Changes to a minibinder against acireductone dioxygenase

The target was acireductone dioxygenase, with the sequence: MKAYWFDNLPGDQRLPHDSGRPVDPEYLAALGVTHYYLPDDLESVDKIAAERSYKNRDQIEISPTLLPGYEEKVKNFFHEHLHEDEEIRYILGGGGYFDVRGKEDDWVRIRLEKGDLMIMPAGIYHRFTTDDQNYTKALRLFKEDPKWTPLKRGEETDANPFRKDYLSTQTPQAA

The starting binder had the sequence: GNPEDVKTYEELVAYLEEEFGPSVVVDLIYDTRDAEEGYEALYADLREKGVSEEQARRLAQLYKDNYDEIVRVQNPG

The two are predicted to dock like this:
């Protein structure tokens, strides 16, 4: 996994958009983002799933040949949103980007590739895209009764109880 | 396509994308807050397109019954 500040430059969302400013693992952890590197290690993934009470799973595979309308759909994946549940992804093949809002509402870009397991908290604003290789295969994990609906960022989500709970866990960098 | 031929949620997504454009299902998910709002919005859109009341209700119900799976497929993260 590689994390850096998004460069905020125009261009295809699937490009690296690397500002050259890295984001360290402690900053991601402070945002509530958990990461493991578990190459070819589904046993450890299963152990984490059990510890966190994940009851269900599926696989998703995204490519131009497997997803009709891919070019338009990949743009649609990039809408900023939150979920009322945590989001868990284990990359089985290819790669992609998850962008998360940092403490000053700035974009952190997280590059995931095969063997990366990431957990994002409920209420974090984020977006997803494939990279310029146009291929992502992921194992997705769910709790027994997940609330998966993406809720578009706006006035309603700013007042959302899960958003408010998330923000209550966030401390200013400058006391 | 023909609404009477739609039997599965995969066929529903394909039908909607053909009739309304490739973004329609993702737009429906983001413009509504749950399966019930999705039903209501989809029913109205199908009726405006001239789909019969019976088929519009059946297709909107197919969406609502499969809402979680449709969301999971259309929003990978």
């Amino acid at each position: 996994m590689k994390a850096y500040w998004f460069d905020n430059l125009p261009g295809d969302q699937r490009l690296p958009h690397d500002s050259g400013r890295p984001v360290d693992p402690e900053y991601l952890a402070a945002l509530g983002v958990t990461h493991y590197y578990l190459p070819d290690d589904l046993e450890s993934v299963d152990k984490i799933a059990a510890e966190r009470s994940y009851k269900n799973r599926d696989q998703i595979e995204i490519s131009p040949t497997l997803l009709p309308g891919y070019e338009e759909k990949v743009k649609n994946f990039f809408h900023e949103h939150l979920h009322e549940d945590e989001e868990i992804r284990y990359i089985l093949g290819g790669g992609g980007y998850f962008d998360v809002r940092g403490k000053e509402d700035d974009w952190v870009r997280i590059r995931l590739e095969k063997g990366d397991l990431m957990i994002m908290p409920a209420g974090i604003y984020h977006r997803f895209t494939t990279d310029d290789q146009n291929y992502t295969k992921a194992l997705r994990l769910f709790k027994e009764d997940p609330k998966w609906t993406p809720l578009k960022r706006g006035e309603e989500t700013d007042a959302n109880p899960f958003r408010k709970d998330y923000l209550s866990t966030q401390t200013p960098q400058a006391a | 396509g023909n609404p009477e031929d739609v039997k599965t949620y995969e066929e529903l997504v394909a039908y909607l994308e053909e009739e309304f454009g490739p973004s329609v299902v993702v737009d429906l998910i983001y413009d509504t807050r749950d399966a019930e709002e999705g039903y209501e919005a989809l029913y109205a859109d199908l009726r405006e397109k001239g789909v019969s009341e019976e088929q519009a209700r059946r297709l909107a119900q197919l969406y609502k019954d499969n809402y979680d799976e449709i969301v999971r497929v259309q929003n990978p993260g």

All structures and binding outcomes described here were predicted from models of the complex, not measured.

The first trial made the change P22N in a binder loop, where Pro22 rested against the target's Glu72. The variant was predicted to bind about as well as the starting design, which remained the reference, the best design so far. Asn22 lay against the target's Pro68 and Gly69 instead, suggesting that the original contact was replaceable.

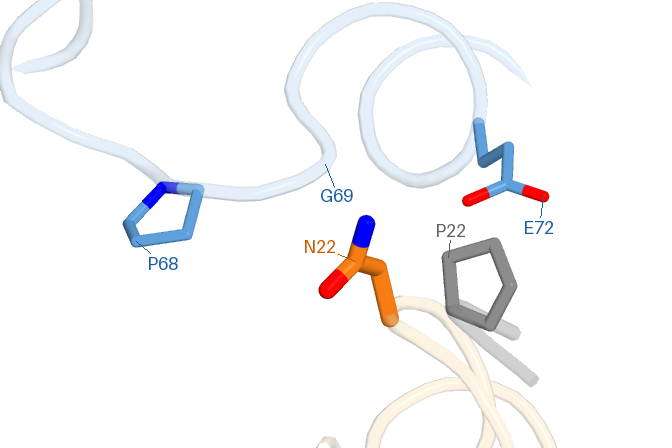
P22N is shown with the old side chain in gray, the new one in orange, and target residues Pro68, Gly69 and Glu72 in blue. In every panel, a dashed line is a polar contact in that particular model; the discussion ignores those that don't recur across predictions.

The second trial introduced Y67H/N75Y. In the binder's fourth helix, Tyr67 had hydrogen-bonded to the target's Thr149, while Asn75, in the tail, touched the target's Pro150. This binder was predicted to stick less well than the reference. Tyr75 reached the target's Phe77, His81 and Pro150 and made a backbone hydrogen bond with Arg140, but His67 only grazed Thr149. The lost hydrogen bond may have outweighed these gains, although the two effects could not be separated.

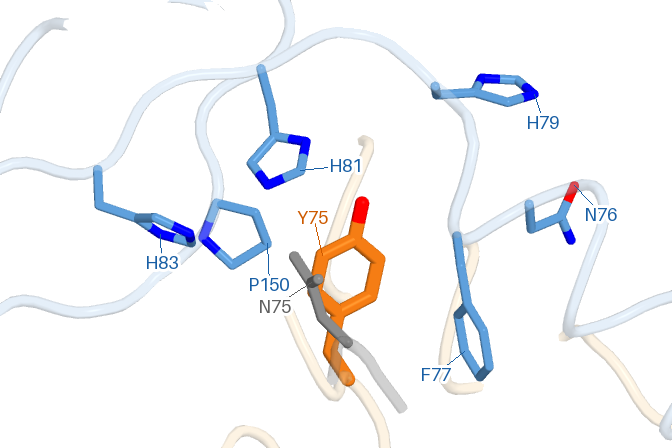
N75Y is shown with target residues Phe77, His81 and Pro150.

In the third trial, D31W replaced an aspartate of the binder's second helix that formed a salt bridge with the target's Lys152. Calculations indicated that the change disfavored complex formation. Trp31 spread over the target's His79, His81, Pro150 and Lys152, while the binder's Tyr30 lost its packing against those histidines and Ile29 left Pro150. The indole apparently displaced useful neighbors as well as removing a charge pair.

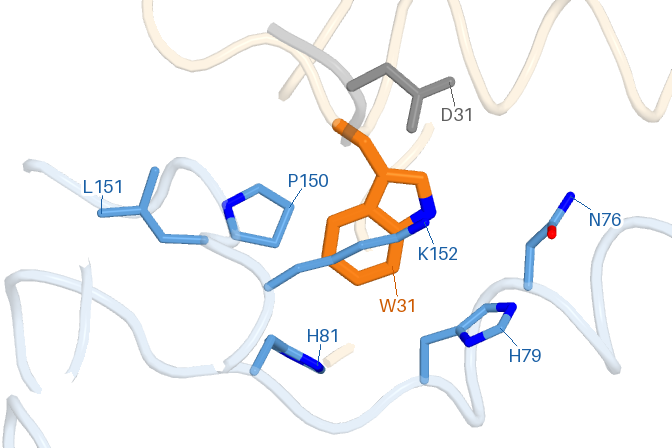
D31W is shown near target residues His79, His81, Pro150 and Lys152, with the old binder laid onto the new pose.

The fourth trial, E17Y/P22H, altered the binder's first-helix Glu17, which paired with the target's Lys73, and its Pro22, beside the target's Glu72. This form was predicted to grip the target less tightly. Tyr17 leaned on Glu72 and hydrogen-bonded to it, whereas His22 scarcely reached it. Loss of the salt bridge was a plausible cause, though the histidine may have contributed.

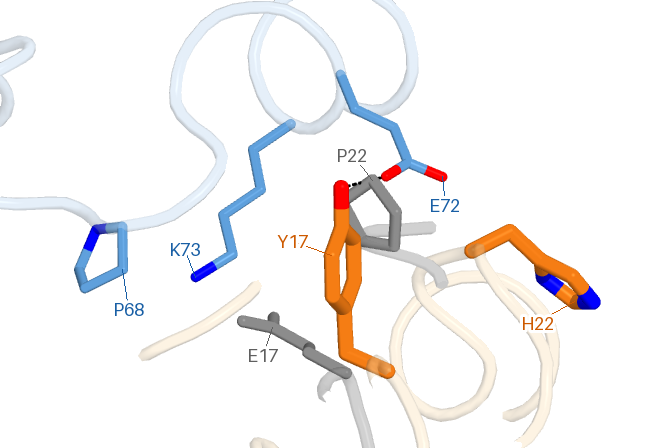
E17Y/P22H is shown with target residues Pro68, Glu72 and Lys73.

The fifth trial, P22R/Y30E, changed the same proline along with Tyr30 in the binder's second helix. That ring lay against the target's His79, His81, Pro150 and Lys152 and hydrogen-bonded to His81. Relative to the reference, the pair weakened the predicted association. Arg22 gained a salt bridge to the target's Glu72, but Glu30 held only His79, and the binder's Asp31 parted from Lys152. The new charge pair probably could not replace the ring's broad packing.

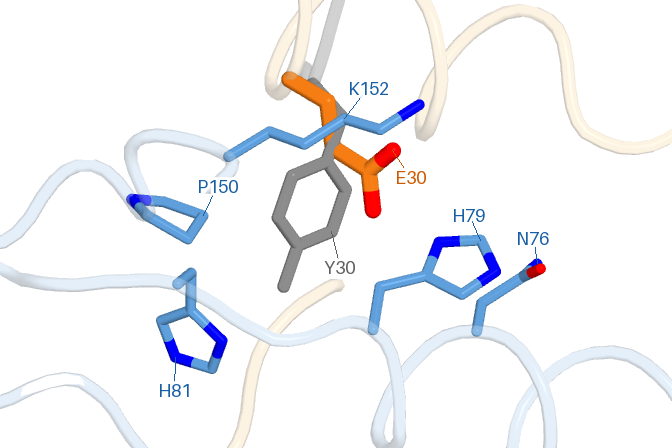
Y30E is shown with target residues His79, His81, Pro150 and Lys152.

The sixth trial, Y9R/Y30F, removed the hydroxyl from that ring and replaced the binder's first-helix Tyr9, which had no lasting target contact. The resulting binder outperformed the reference in predicted binding and took its place. Phe30 kept the tyrosine's packing without its hydrogen bond, and Arg9 stayed off the interface. The binder's Ser23 now engaged the target's Glu72 and Asn76, and its Val26 reached the target's Phe77. The hydroxyl seemed dispensable, but neither change could be credited alone.

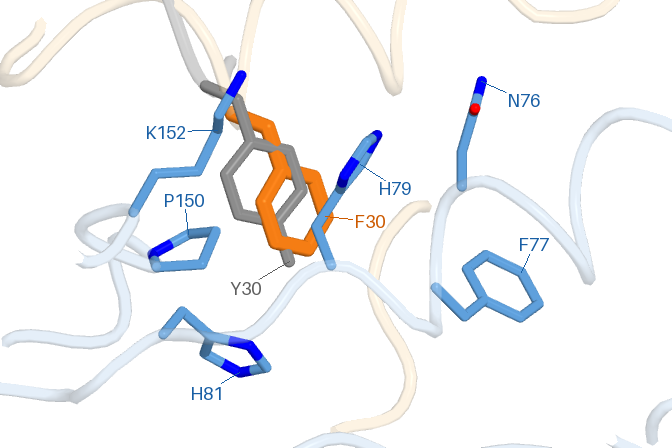
Y30F is shown among target residues Phe77, His79, His81, Pro150 and Lys152.

In the seventh trial, V26F enlarged a valine of the binder's second helix that touched the target's Asn76 and Phe77. The binder bearing it was predicted to stick better than the reference, and the change was carried forward. Phe26 lay against the target's Asn76 and His79. The binder's Asn75 regained the target's Pro150, although its Asp27 lost a hydrogen bond to Asn76. A flat ring likely covered this surface more fully than the short valine.

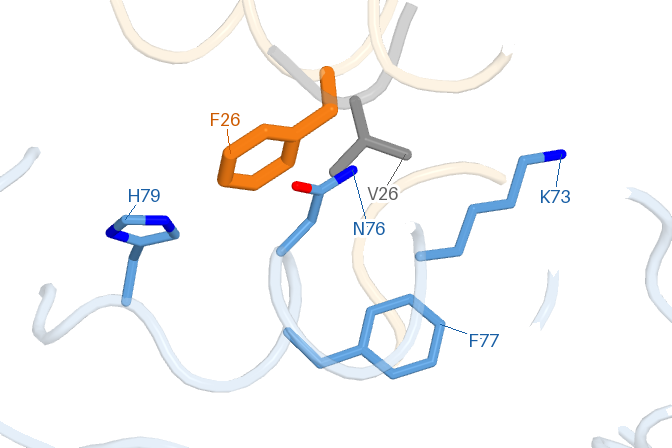
V26F is shown with target residues Asn76, Phe77 and His79.

The eighth trial, F30Q, put a flexible amide where the binder's Phe30 spanned the target's His79, His81, Pro150 and Lys152. By calculation, this disfavored the complex. Gln30 hydrogen-bonded to the backbone of Pro150, but the ring's packing disappeared, as did the salt bridge from the binder's Asp31 to Lys152. Histidine and proline rings offer broad faces, which probably suited an aromatic partner better than a polar one.

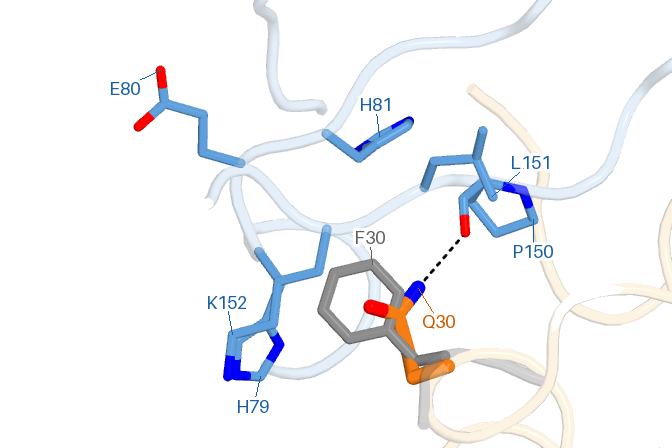
F30Q is shown beside target residues His79, His81, Pro150 and Lys152.

The ninth trial made V71F in the binder's fourth helix, where Val71 sat against the target's Trp148. This form was predicted to grip far less tightly. Phe71 touched the target's Trp148, Thr149 and Pro150, yet the binder's Tyr67 lost its hydrogen bond to Thr149, and its Arg33 no longer packed against the target's Glu156. The ring may have acted as a wedge, widening its own contact while prying others apart.

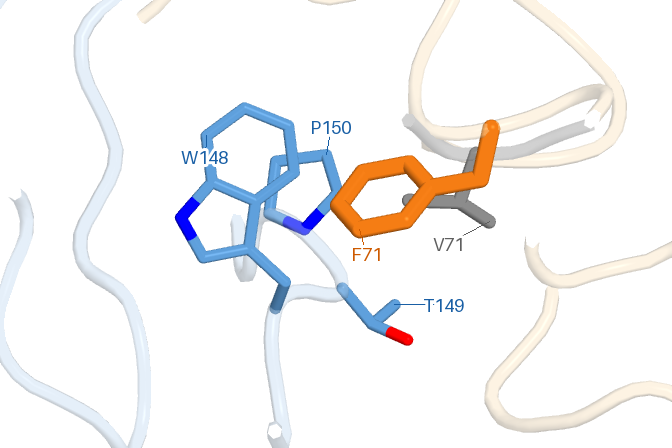
V71F is shown with target residues Trp148, Thr149 and Pro150.

The tenth trial, D34N/N75I, changed two binder loop residues. Asp34 had no persistent partner, while Asn75 touched the target's Pro150 and shared a backbone hydrogen bond with its Arg140. The pair strengthened the modeled association, and both changes entered the reference. Asn34 still had no partner. Ile75 preserved the earlier contacts and added a backbone hydrogen bond with the target's Trp148, and the binder's Gly77 gained another with the target's His83. A branched side chain may have steadied the tail, though removing the charge at position 34 could also have mattered.

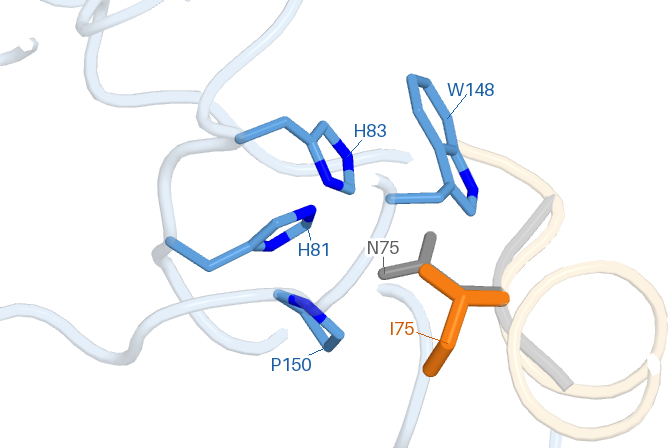
N75I is shown with target residues His81, His83, Trp148 and Pro150.

In the eleventh trial, P76I replaced the binder's tail proline, which nestled among the target's Ile62, Phe77 and Phe128 and made a backbone hydrogen bond with Arg89. This binder fell short of the reference in predicted binding. Ile76 retained all those contacts and also reached the target's Ile60, so the contacts did not explain the loss. Proline's rigid backbone may have held the tail ready in its bound shape.

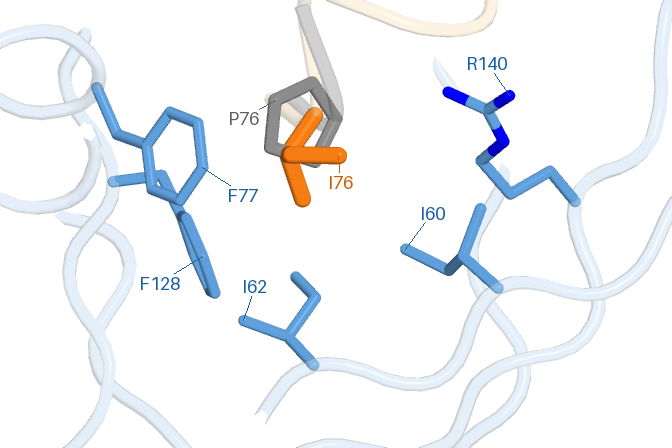
P76I is shown among target residues Ile60, Ile62, Phe77 and Phe128.

The twelfth trial made D45Y in the binder's third helix, where Asp45 had no stable contact with the target. The variant was predicted to stick better and became the reference. Tyr45 made no stable contact either, leaving the gain unexplained by the interface. An indirect effect on the fold or the overall charge was possible.

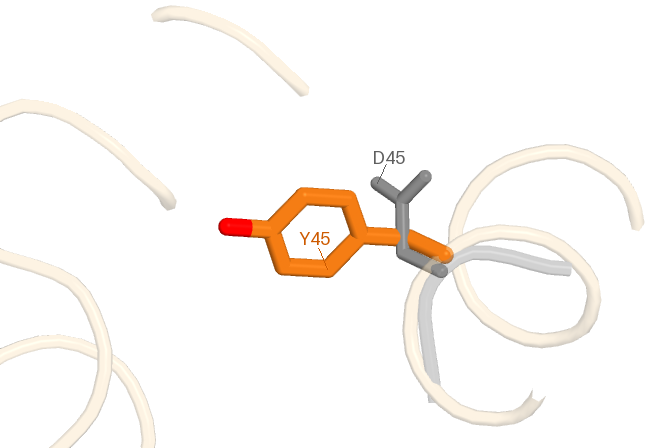
D45Y is shown with no target residue near enough to be drawn.

The thirteenth trial introduced P22D/F30W. The binder's Pro22 then touched the target's Gly69 and Glu72, and its Phe30 covered the target's His79, His81, Pro150 and Lys152. Calculations indicated that the pair disfavored binding. Asp22 kept only Glu72, while Trp30 retained the ring's partners and hydrogen-bonded to the backbone of the target's Asn76. The binder's Phe26 shifted from His79 to the target's Lys73 and Phe77. The larger ring may have crowded its neighbor, or Glu72 may have repelled the aspartate.

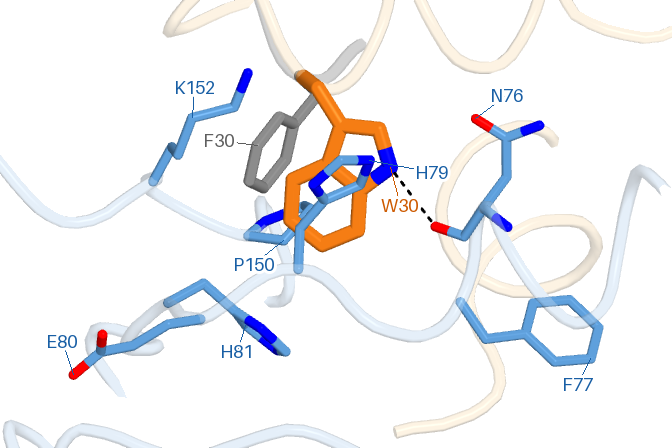
F30W is shown with target residues Asn76, His79, His81, Pro150 and Lys152.

The fourteenth trial, F30M/R33H, changed the same phenylalanine and the binder's loop residue Arg33, which lay along the target's Leu151 and Glu156 and formed a salt bridge with the latter. This form was expected to hold the target less tightly. Met30 touched the target's Pro150 and Lys152 but missed the histidines, and His33 kept Glu156 through packing and a hydrogen bond. Reduced coverage, the missing charge pair, or both likely accounted for the decline.

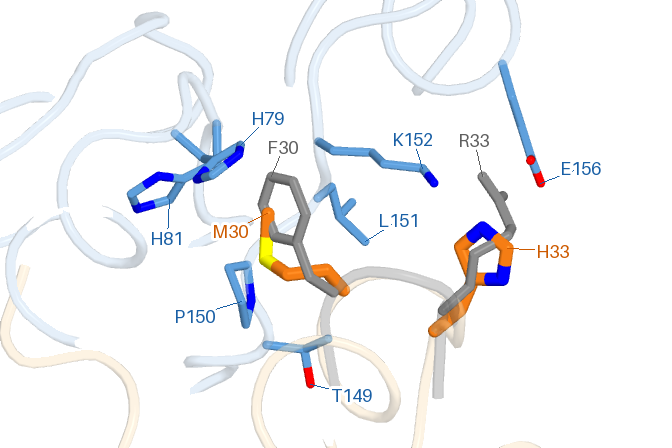
F30M/R33H is shown with target residues His79, His81, Pro150, Lys152 and Glu156.

The fifteenth trial, I29Y/R33F, replaced that arginine together with Ile29, a residue of the binder's second helix resting on the target's Pro150. Relative to the reference, the pair greatly weakened the predicted association. Tyr29 still met Pro150, and Phe33 met the target's Leu151 and Glu156 without a salt bridge. The binder's Phe30 lost Pro150, and its Tyr67 lost the hydrogen bond to the target's Thr149. Crowding around Pro150 may have compounded the loss of charge pairing.

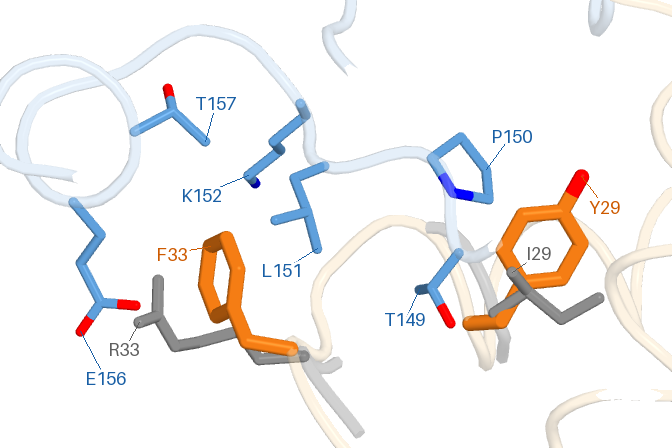
I29Y/R33F is shown with target residues Thr149, Pro150, Leu151 and Glu156.

The best design was therefore that of the twelfth trial, carrying Y9R/V26F/Y30F/D34N/D45Y/N75I. It was predicted to bind far better than the starting design, and its interface was modeled with confidence.

Its sequence was: GNPEDVKTREELVAYLEEEFGPSVVFDLIFDTRNAEEGYEALYAYLREKGVSEEQARRLAQLYKDNYDEIVRVQIPG

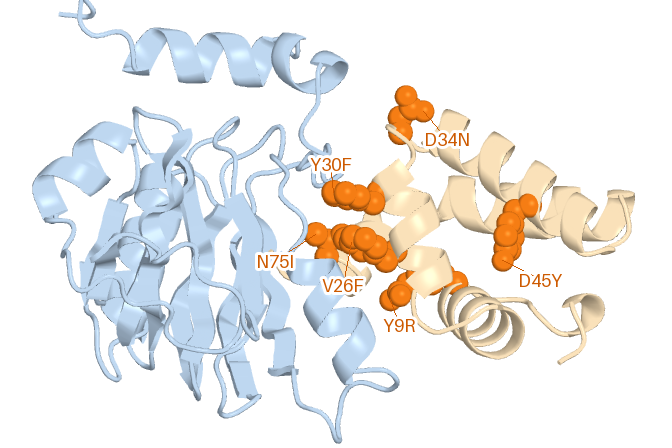
The whole final complex is shown with the target in pale blue, the binder in pale orange, and side chains that differ from the start as orange spheres.

The predictions favored a binder whose second helix presented phenylalanine at position 26, against the target's Asn76 and His79, and at position 30, against its His79, His81, Pro150 and Lys152. They also favored a tail of Ile75, Pro76 and Gly77, with the proline in a hydrophobic pocket and backbone hydrogen bonds to the target's His81, His83, Arg89, His126, Arg140 and Trp148. Around these, the preferred binder kept Glu17, Asp31 and Arg33 opposite the target's Lys73, Lys152 and Glu156, respectively, and Tyr67 bonded to the target's Thr149. Binder position 22 tolerated asparagine, and tyrosine was favored at 45 for no evident structural reason.

The predictions argued against trading the salt bridges for rings, replacing the tail proline with isoleucine, or exchanging Phe30 for a flexible or larger side chain, although several of these lessons rested on paired changes. The largest predicted losses came in designs with an aromatic ring at binder position 71 or, alongside a second change, at 29. Beside the target's Trp148 and Pro150, the predictions favored keeping those positions compact and aliphatic.